Student: How does a small helical binder grip a site where greasy leucines and methionines lie among lysines, arginines and glutamates? It has to cover the nonpolar patches without stranding a charge. The target is an ADF-H domain-containing protein from leotiomyceta, and the binder is a 63-residue minibinder.

Target sequence: MQDIIVAEPPPPSHNPSQSNHQHQDDKTKLDMASESRLYTFSTSTTEKLRKFRLSTSRAKDPQAPIKQDQIDKKTLEISQADDETYTKVQDIADELPEHAPRFVLLSYPLTLASGRLSVPYVMLYYLPVTTNAEMRMLYAGAKELMRNTAEVNKIIEITEAEDLDDIEEKLKGDA

Starting binder: DEAEEEEERERLRRRLQRYFREMPDEDFEEFFRELGLEPPDEEDREAYREELIERFMRLIEEN

The predicted pose of the binder on its target:
Amino acid sequence: MQDIIVAEPPPPSHNPSQSNHQHQDDKTKLDMASESRLYTFSTSTTEKLRKFRLSTSRAKDPQAPIKQDQIDKKTLEISQADDETYTKVQDIADELPEHAPRFVLLSYPLTLASGRLSVPYVMLYYLPVTTNAEMRMLYAGAKELMRNTAEVNKIIEITEAEDLDDIEEKLKGDA
Amino acid sequence: DEAEEEEERERLRRRLQRYFREMPDEDFEEFFRELGLEPPDEEDREAYREELIERFMRLIEEN
């Protein structure tokens, strides 16, 4: 009987149920990620995330700050994957690993159809199609926590660096 | 040092156990749906929680 229930999880799909709004109304259940603390952030990482968020709102000229974060699979600590803050989408596209996931935080100046400047702040949930099932589960479990900790309103899911070629279309699809 | 690494793994195993064992059934079902999986039937949920704990531990143990 114990061996009958060995089910192998299939690959992740595009069904992100925890992406945004629906569970915010149920405060009595408490946020699972906050209570369990499976994933951790160092004080340094928390400070970097706070500074990054503030940099997206303080620019005299719109800047496109971009950073990538990762989960350390040995410790489940979330931290910045490199020492870089990028300002061009092409540069992060060149640096994304071909076979490993990343959380990418991105601020991007857009000129709307009205002529108005908008600077959306989003998270790119980067999961290459070659990502194995365990790494997909690891990142899926952290997705909502990362969104909340980085104080990001929108998640955009991407599977390859070339998806960044259409970043403006992806951002305007929400606006 | 292998002794320090083994102690850290055991702490992480306890965190994983707490996380998946204490996850409300509703959130556990959404975890499966986010991965594109059918949630397990009620009678199978405990076995699937233990399977997920073990799979995460194998991921962590693979360098």

Tutor: The site spans target helices and a loop leading into a strand. Every structure and binding outcome here is computed from models of the complex, not measured. Each mutant is compared with the incumbent, the best binder so far.

Student: In binder helix 1, L12 rests on target T75 and L76. Can I order L to R at position 12 without worrying about losing binding?

Tutor: No, predicted binding drops, and no reliable pose emerges. A charged side chain probably suits the nonpolar surface of target L76 poorly.

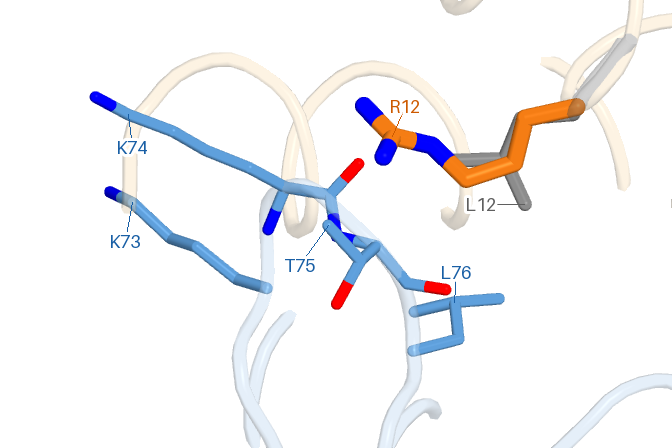
L to R at position 12, overlaid on the earlier pose near target T75 and L76, with the old side chain gray, the new one orange and target residues blue. Dashes in these pictures mark polar contacts in a single prediction; a bond that most other predictions lack is treated as absent in the text.

Student: Take Y to R at position 19 with E to N at position 62. Binder Y19 lies against target L38, while E62 has no lasting contact. Is the effect on affinity positive, negative, or null?

Tutor: Negative, as modelled, with the pose uncertain. Losing the ring that covers target L38 is a plausible cause, though the mutations aren't separated.

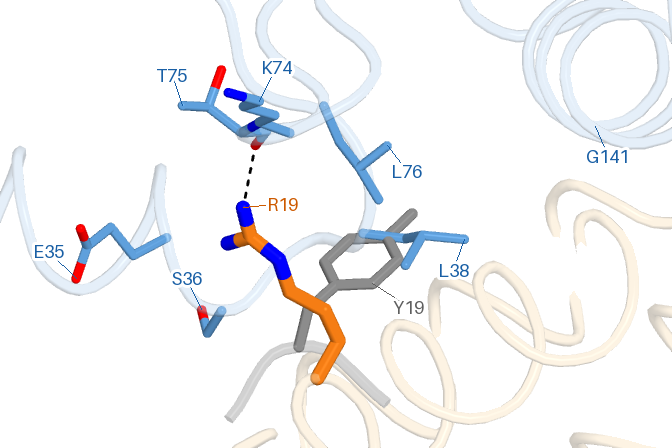
Y to R at position 19, with target E35, L38 and G141.

Student: What about L to I at position 12, beside target T75 and L76, plus E to Y at position 34, which grazes target A140 and K143 from helix 2? Weaker or stronger partner?

Tutor: Weaker, the prediction suggests, and it finds no convincing placement. Isoleucine stays greasy but branches closer to the backbone, and tyrosine trades charge for bulk. Either could matter.

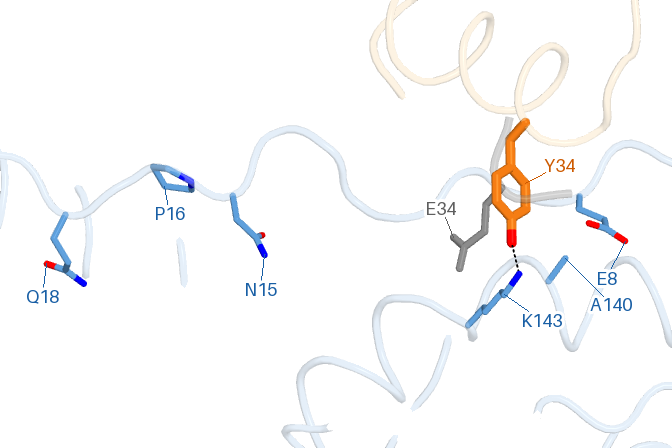
E to Y at position 34, with target A140 and K143.

Student: Binder L16 sits on target L38, and P24, in a loop, has no regular partner. Real talk, is L to M at position 16 with P to I at position 24 bad news?

Tutor: Yes, predicted binding suffers, and the docking becomes doubtful. Methionine may fit less snugly, or removing proline may loosen the binder's loop.

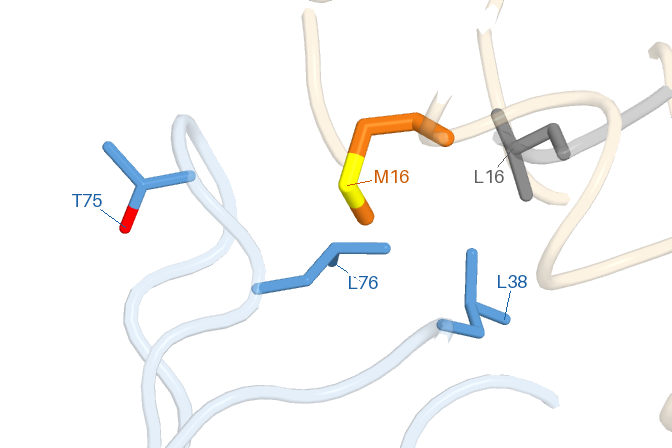
L to M at position 16, overlaid on the earlier pose near target L38 and L76.

Student: Binder E62, near the C terminus, holds nothing consistently. Could you tell me how binding shifts, if at all, with E to S at position 62?

Tutor: It shifts upward in the model, making this the incumbent. Binder S62 hydrogen-bonds to target K73, so a short hydroxyl side chain seems to suit this loop. The pose also moves: binder L12 leaves target T75, and binder E34 nears the like-charged target E157.

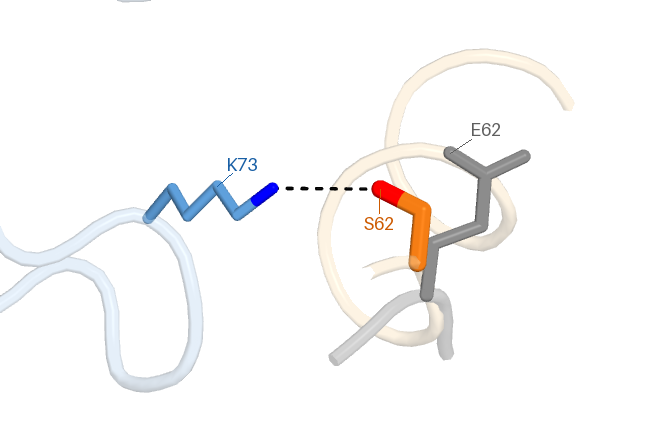
E to S at position 62 beside target K73, with the old binder overlaid on the new pose.

Student: In helix 2, binder F31 covers target M137, A140 and G141. Can I safely order F to L at position 31?

Tutor: No, binding is expected to fall sharply, and no dependable pose remains. Alanine and glycine leave a shallow surface on the target helix, which a broad ring probably covers better than leucine can.

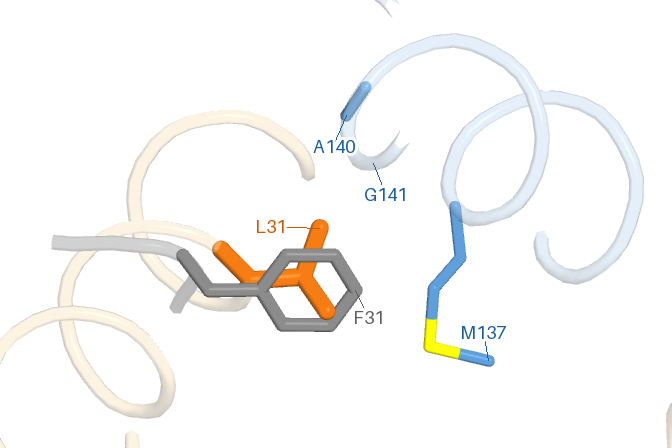
F to L at position 31, with target M137, A140 and G141.

Student: In helix 3, binder L52 brushes target M137, and F56 presses on target M137 and L138. What is the effect of L to Q at position 52 with F to I at position 56?

Tutor: Strongly negative in the prediction, with no trustworthy pose. Glutamine brings polarity to a greasy area, and isoleucine's early branch may fit the helix badly. Their shares are unknown.

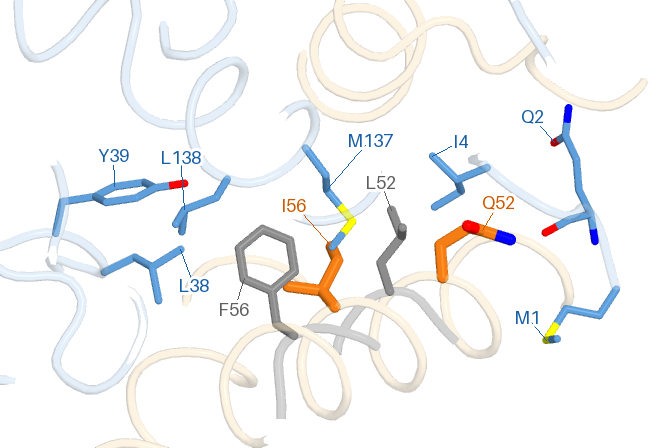
L to Q at position 52 and F to I at position 56, overlaid on the earlier pose near target M137 and L138.

Student: Binder E38 is a loop residue without a steady partner, and N63 just reaches target K73 and K74. Does E to Y at position 38 with N to M at position 63 make a weaker or stronger partner?

Tutor: Much weaker, by prediction, and its placement is unresolved. The sparse original contacts don't explain that.

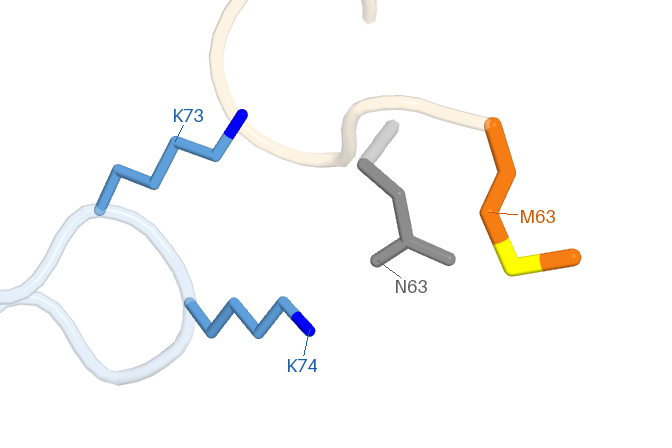
N to M at position 63, overlaid on the earlier pose near target K73 and K74.

Student: Binder R15 hydrogen-bonds to the backbone of target R37 and L38 and leans on that leucine. Is R to W at position 15 bad news, paired with F to L at position 31, over target M137, A140 and G141?

Tutor: Yes, modelled binding suffers badly, without a credible pose. Tryptophan can't reproduce arginine's hydrogen bonding, but the mutation at 31 is very damaging alone, so this says little about 15.

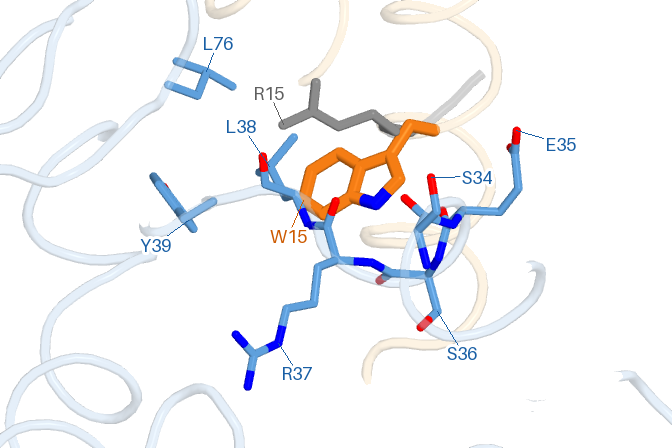
R to W at position 15, overlaid on the earlier pose near target R37 and L38.

Student: How does binding shift with E to N at position 30 and L to D at position 35? Binder E30 has no stable contact, while L35 nestles against target R136, M137 and A140.

Tutor: Far downward, as computed. Binder N30 stays unengaged, and D35 only skims target R136 and M137. The pose moves, adding contacts elsewhere but breaking the salt bridge from binder E34 to target K143. Despite the nearby arginine, position 35 seems to need nonpolar bulk, though it isn't tested alone.

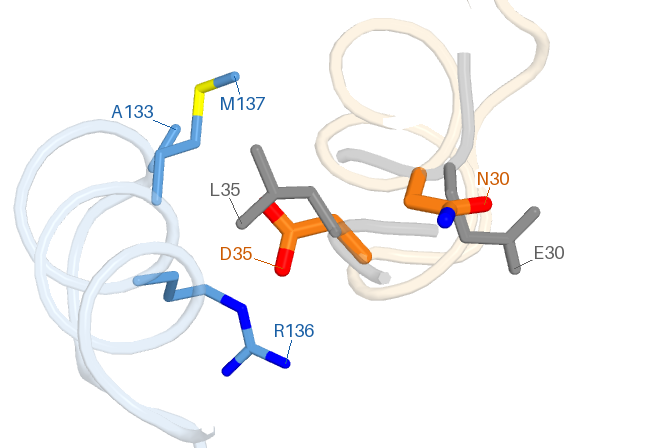
L to D at position 35 and E to N at position 30, with target R136 and M137 and the old binder overlaid on the new pose.

Student: The incumbent's E34 touches target A140 and pairs with K143, though near target E157. Its N63 grazes target K73 and K74. Can I order E to Q at position 34 with N to Y at position 63 without losing binding?

Tutor: No, expect a steep drop, with the pose in doubt. Glutamine removes the repulsion but also the salt bridge, and tyrosine might crowd the target loop. Neither can be singled out.

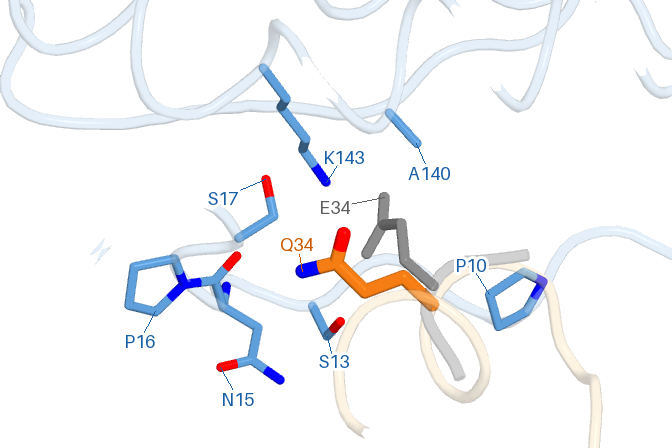
E to Q at position 34, overlaid on the earlier pose near target A140 and K143.

Student: At the end of helix 3, binder I60 lies on target K74 and L76. Is I to D at position 60 positive, negative, or null?

Tutor: Negative, the model says. In a shifted pose, binder D60 still touches target K74 but loses L76. A nearby positive charge apparently doesn't repay the lost nonpolar contact.

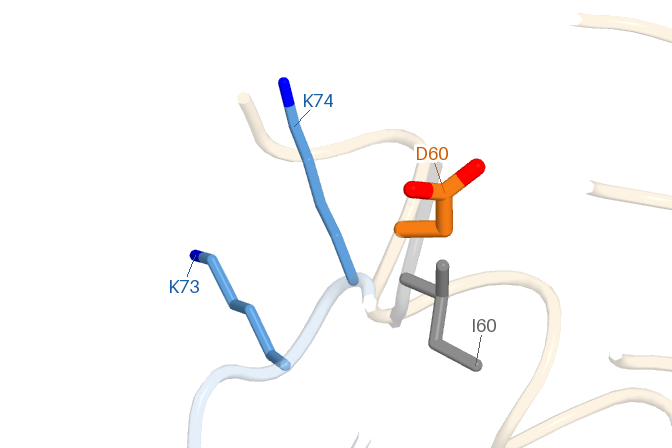
I to D at position 60, with target K73 and K74 and the old binder overlaid on the new pose.

Student: Returning to binder L16 on target L38, is L to F at position 16 weaker or stronger?

Tutor: Far weaker, it appears from the prediction, with no settled pose. Both residues are hydrophobic, so shape is the likely issue: the ring may not fit where leucine does.

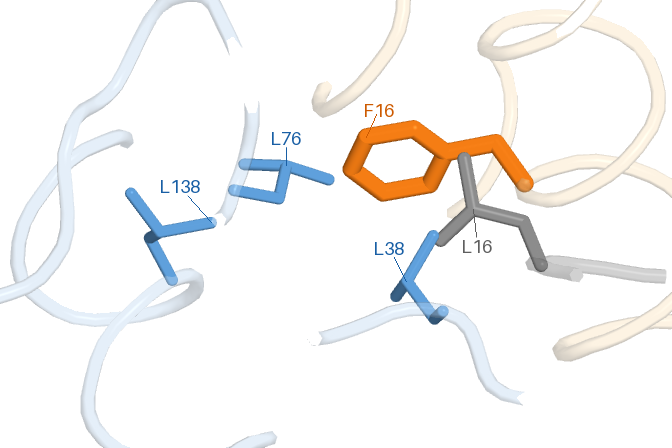
L to F at position 16, with target L38, L76 and L138.

Student: Binder R11 has no consistent contact, and L59, in helix 3, meets target E134 and L138. Real talk, is R to E at position 11 with L to F at position 59 bad news?

Tutor: No, good news: predicted binding rises, and this becomes the incumbent. Binder E11 stays unengaged, while F59 adds target K73, N132 and M135, and its backbone hydrogen-bonds to K73. As the pose shifts, binder R15, I60 and S62 gain hydrogen bonds to the same target loop, while Y19 and F31 lose target G141. The ring plausibly fills spare room, although the charge reversal may contribute.

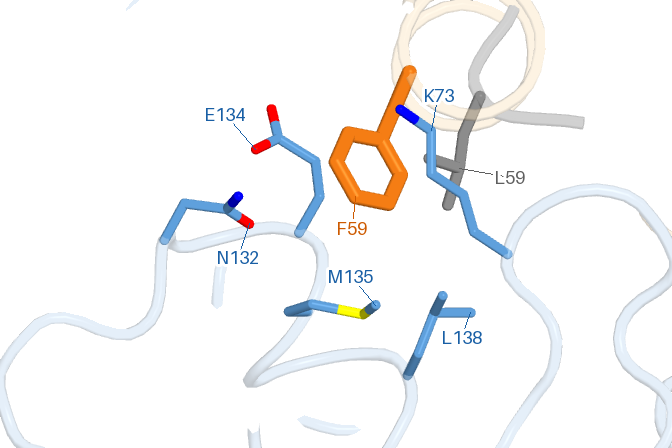
L to F at position 59, with target K73, N132, E134, M135 and L138.

Student: Binder R18 rests against target E35, and F56 against target M137 and L138. How does binding shift with R to A at position 18 and F to L at position 56?

Tutor: Sharply upward in the prediction, so both mutations join the incumbent. Binder A18 has no steady contact, while L56 keeps the old partners and adds target E134. The pose adjusts, and binder Y19 reaches target E35 and hydrogen-bonds to the backbone of G141 again. Smaller side chains may let the helices settle closer, but the credit can't be divided.

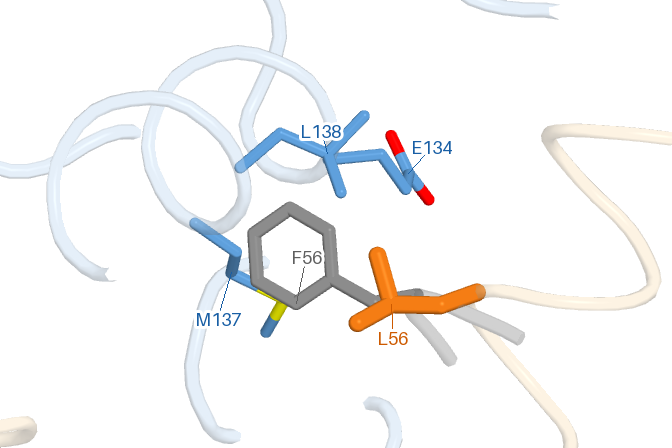
F to L at position 56, with target E134, M137 and L138.

Student: Can I order L to W at position 16 with F to V at position 32 without worry? Binder L16 still contacts target L38, and F32 has no regular target partner.

Tutor: No, binding is predicted to plunge, and the pose is unreliable. Crowding by tryptophan would agree with the phenylalanine result at 16, though shrinking F32 could also disturb the binder's own fold.

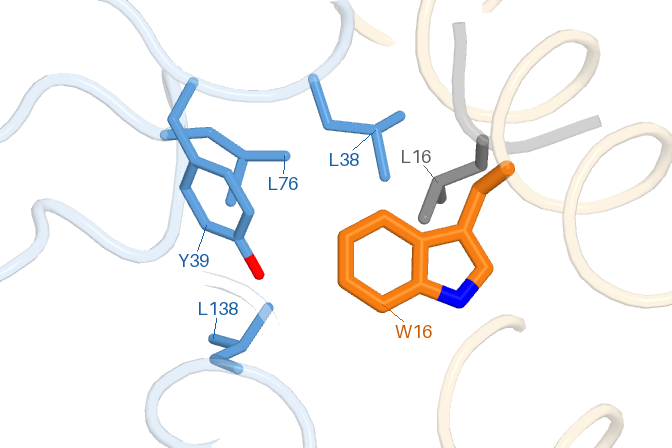
L to W at position 16, with target L38, Y39, L76 and L138.

Student: What is the effect of F to G at position 31 with E to V at position 34? Binder F31 covers target M137, A140 and G141, and E34 has its salt bridge to target K143.

Tutor: Heavily negative, as modelled. Neither new residue keeps a steady contact, the pose moves, and binder L35 loses target A140. Removing both ring and charge probably strips helix 2 of much of its grip, and glycine may destabilize it too.

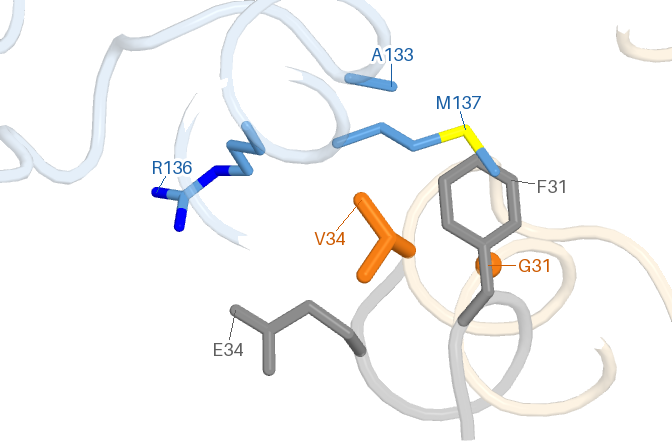
F to G at position 31 and E to V at position 34, with target A133, R136 and M137 and the old binder overlaid on the new pose.

Student: Binder F59 spans target K73, N132, E134, M135 and L138, and I60 lies on target K74 and L76. Their backbones hydrogen-bond to those lysines. Is F to R at position 59 with I to A at position 60 weaker or stronger?

Tutor: Much weaker, by prediction, with no clear pose. Arginine brings charge to a partly greasy pocket beside a lysine, and alanine is probably too short to reach target L76. Both may contribute.

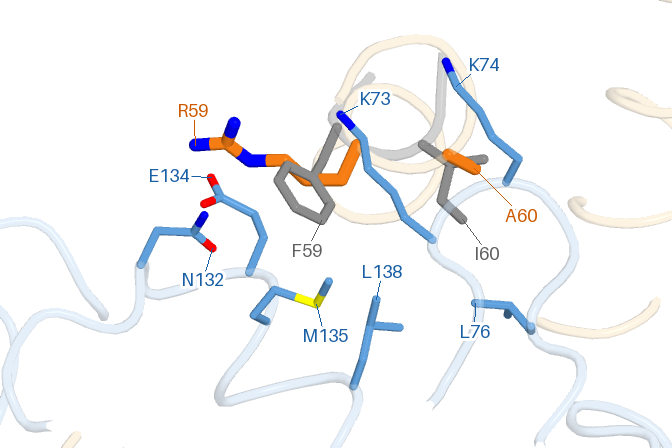
F to R at position 59 and I to A at position 60, overlaid on the earlier pose near target K73, L76, M135 and L138.

Student: In helix 1, binder E22 only brushes target R37. Is E to Q at position 22 bad news?

Tutor: No, it's neutral news: predicted binding is about the same, and the incumbent stays. Binder Q22 has no lasting contact, suggesting that the glancing one matters little.

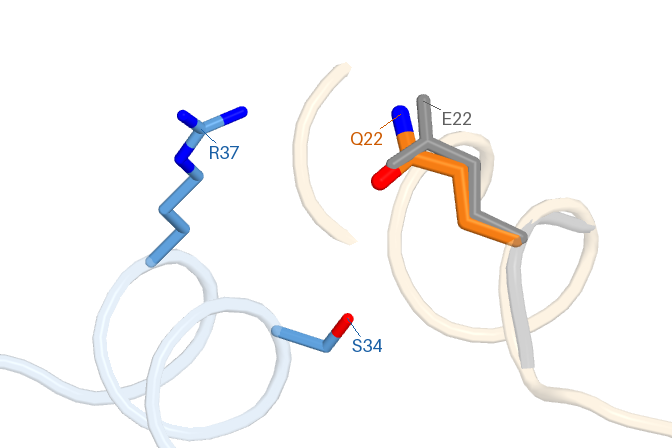
E to Q at position 22, with target S34 and R37 and the old binder overlaid on the new pose.

Student: Which design comes out best overall?

Tutor: The one carrying R to E at position 11, R to A at 18, F to L at 56, L to F at 59 and E to S at 62. It is predicted to bind far better than the start, with a confidently modelled interface.

Final binder: DEAEEEEEREELRRRLQAYFREMPDEDFEEFFRELGLEPPDEEDREAYREELIERLMRFIESN

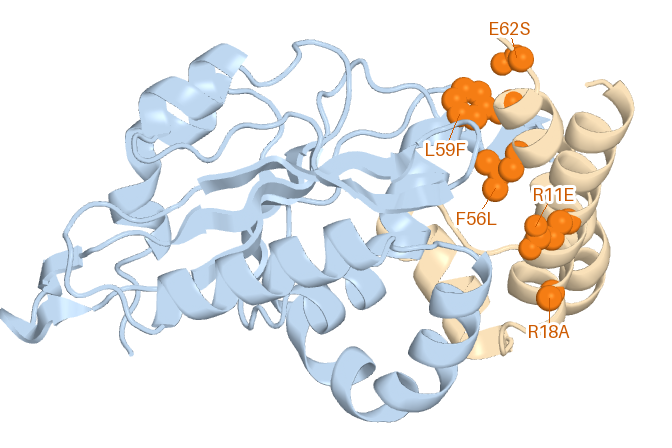
The whole final complex, with the target pale blue, the binder pale orange and side chains that differ from the start as orange spheres.

Student: So what does this target want from a binder?

Tutor: The predictions favor closely fitted nonpolar side chains with polar contacts around them. In helix 1, that means leucines at 12 and 16 against target L76 and L38, with binder R15 and Y19 hydrogen-bonding to target backbone. In helix 2, they favor a ring at 31 and leucine at 35 over target M137 and A140, and glutamate at 34 beside target K143.

In helix 3 and the tail, they favor leucine at 56 on target M137 and L138, phenylalanine at 59 reaching target M135, isoleucine at 60 on target L76, and serine at 62 bonding to target K73. Binder R55 also pairs with target E134, but is untested. The preferences at 15, 19, 34, 35, 56 and 59 are less certain, since they come from paired mutations.

The models argue against charges at 12, 35 or 60, against shrinking the side chain at 31, and against aromatic bulk at 16. Even a swap between two greasy residues has to match the shape of its patch.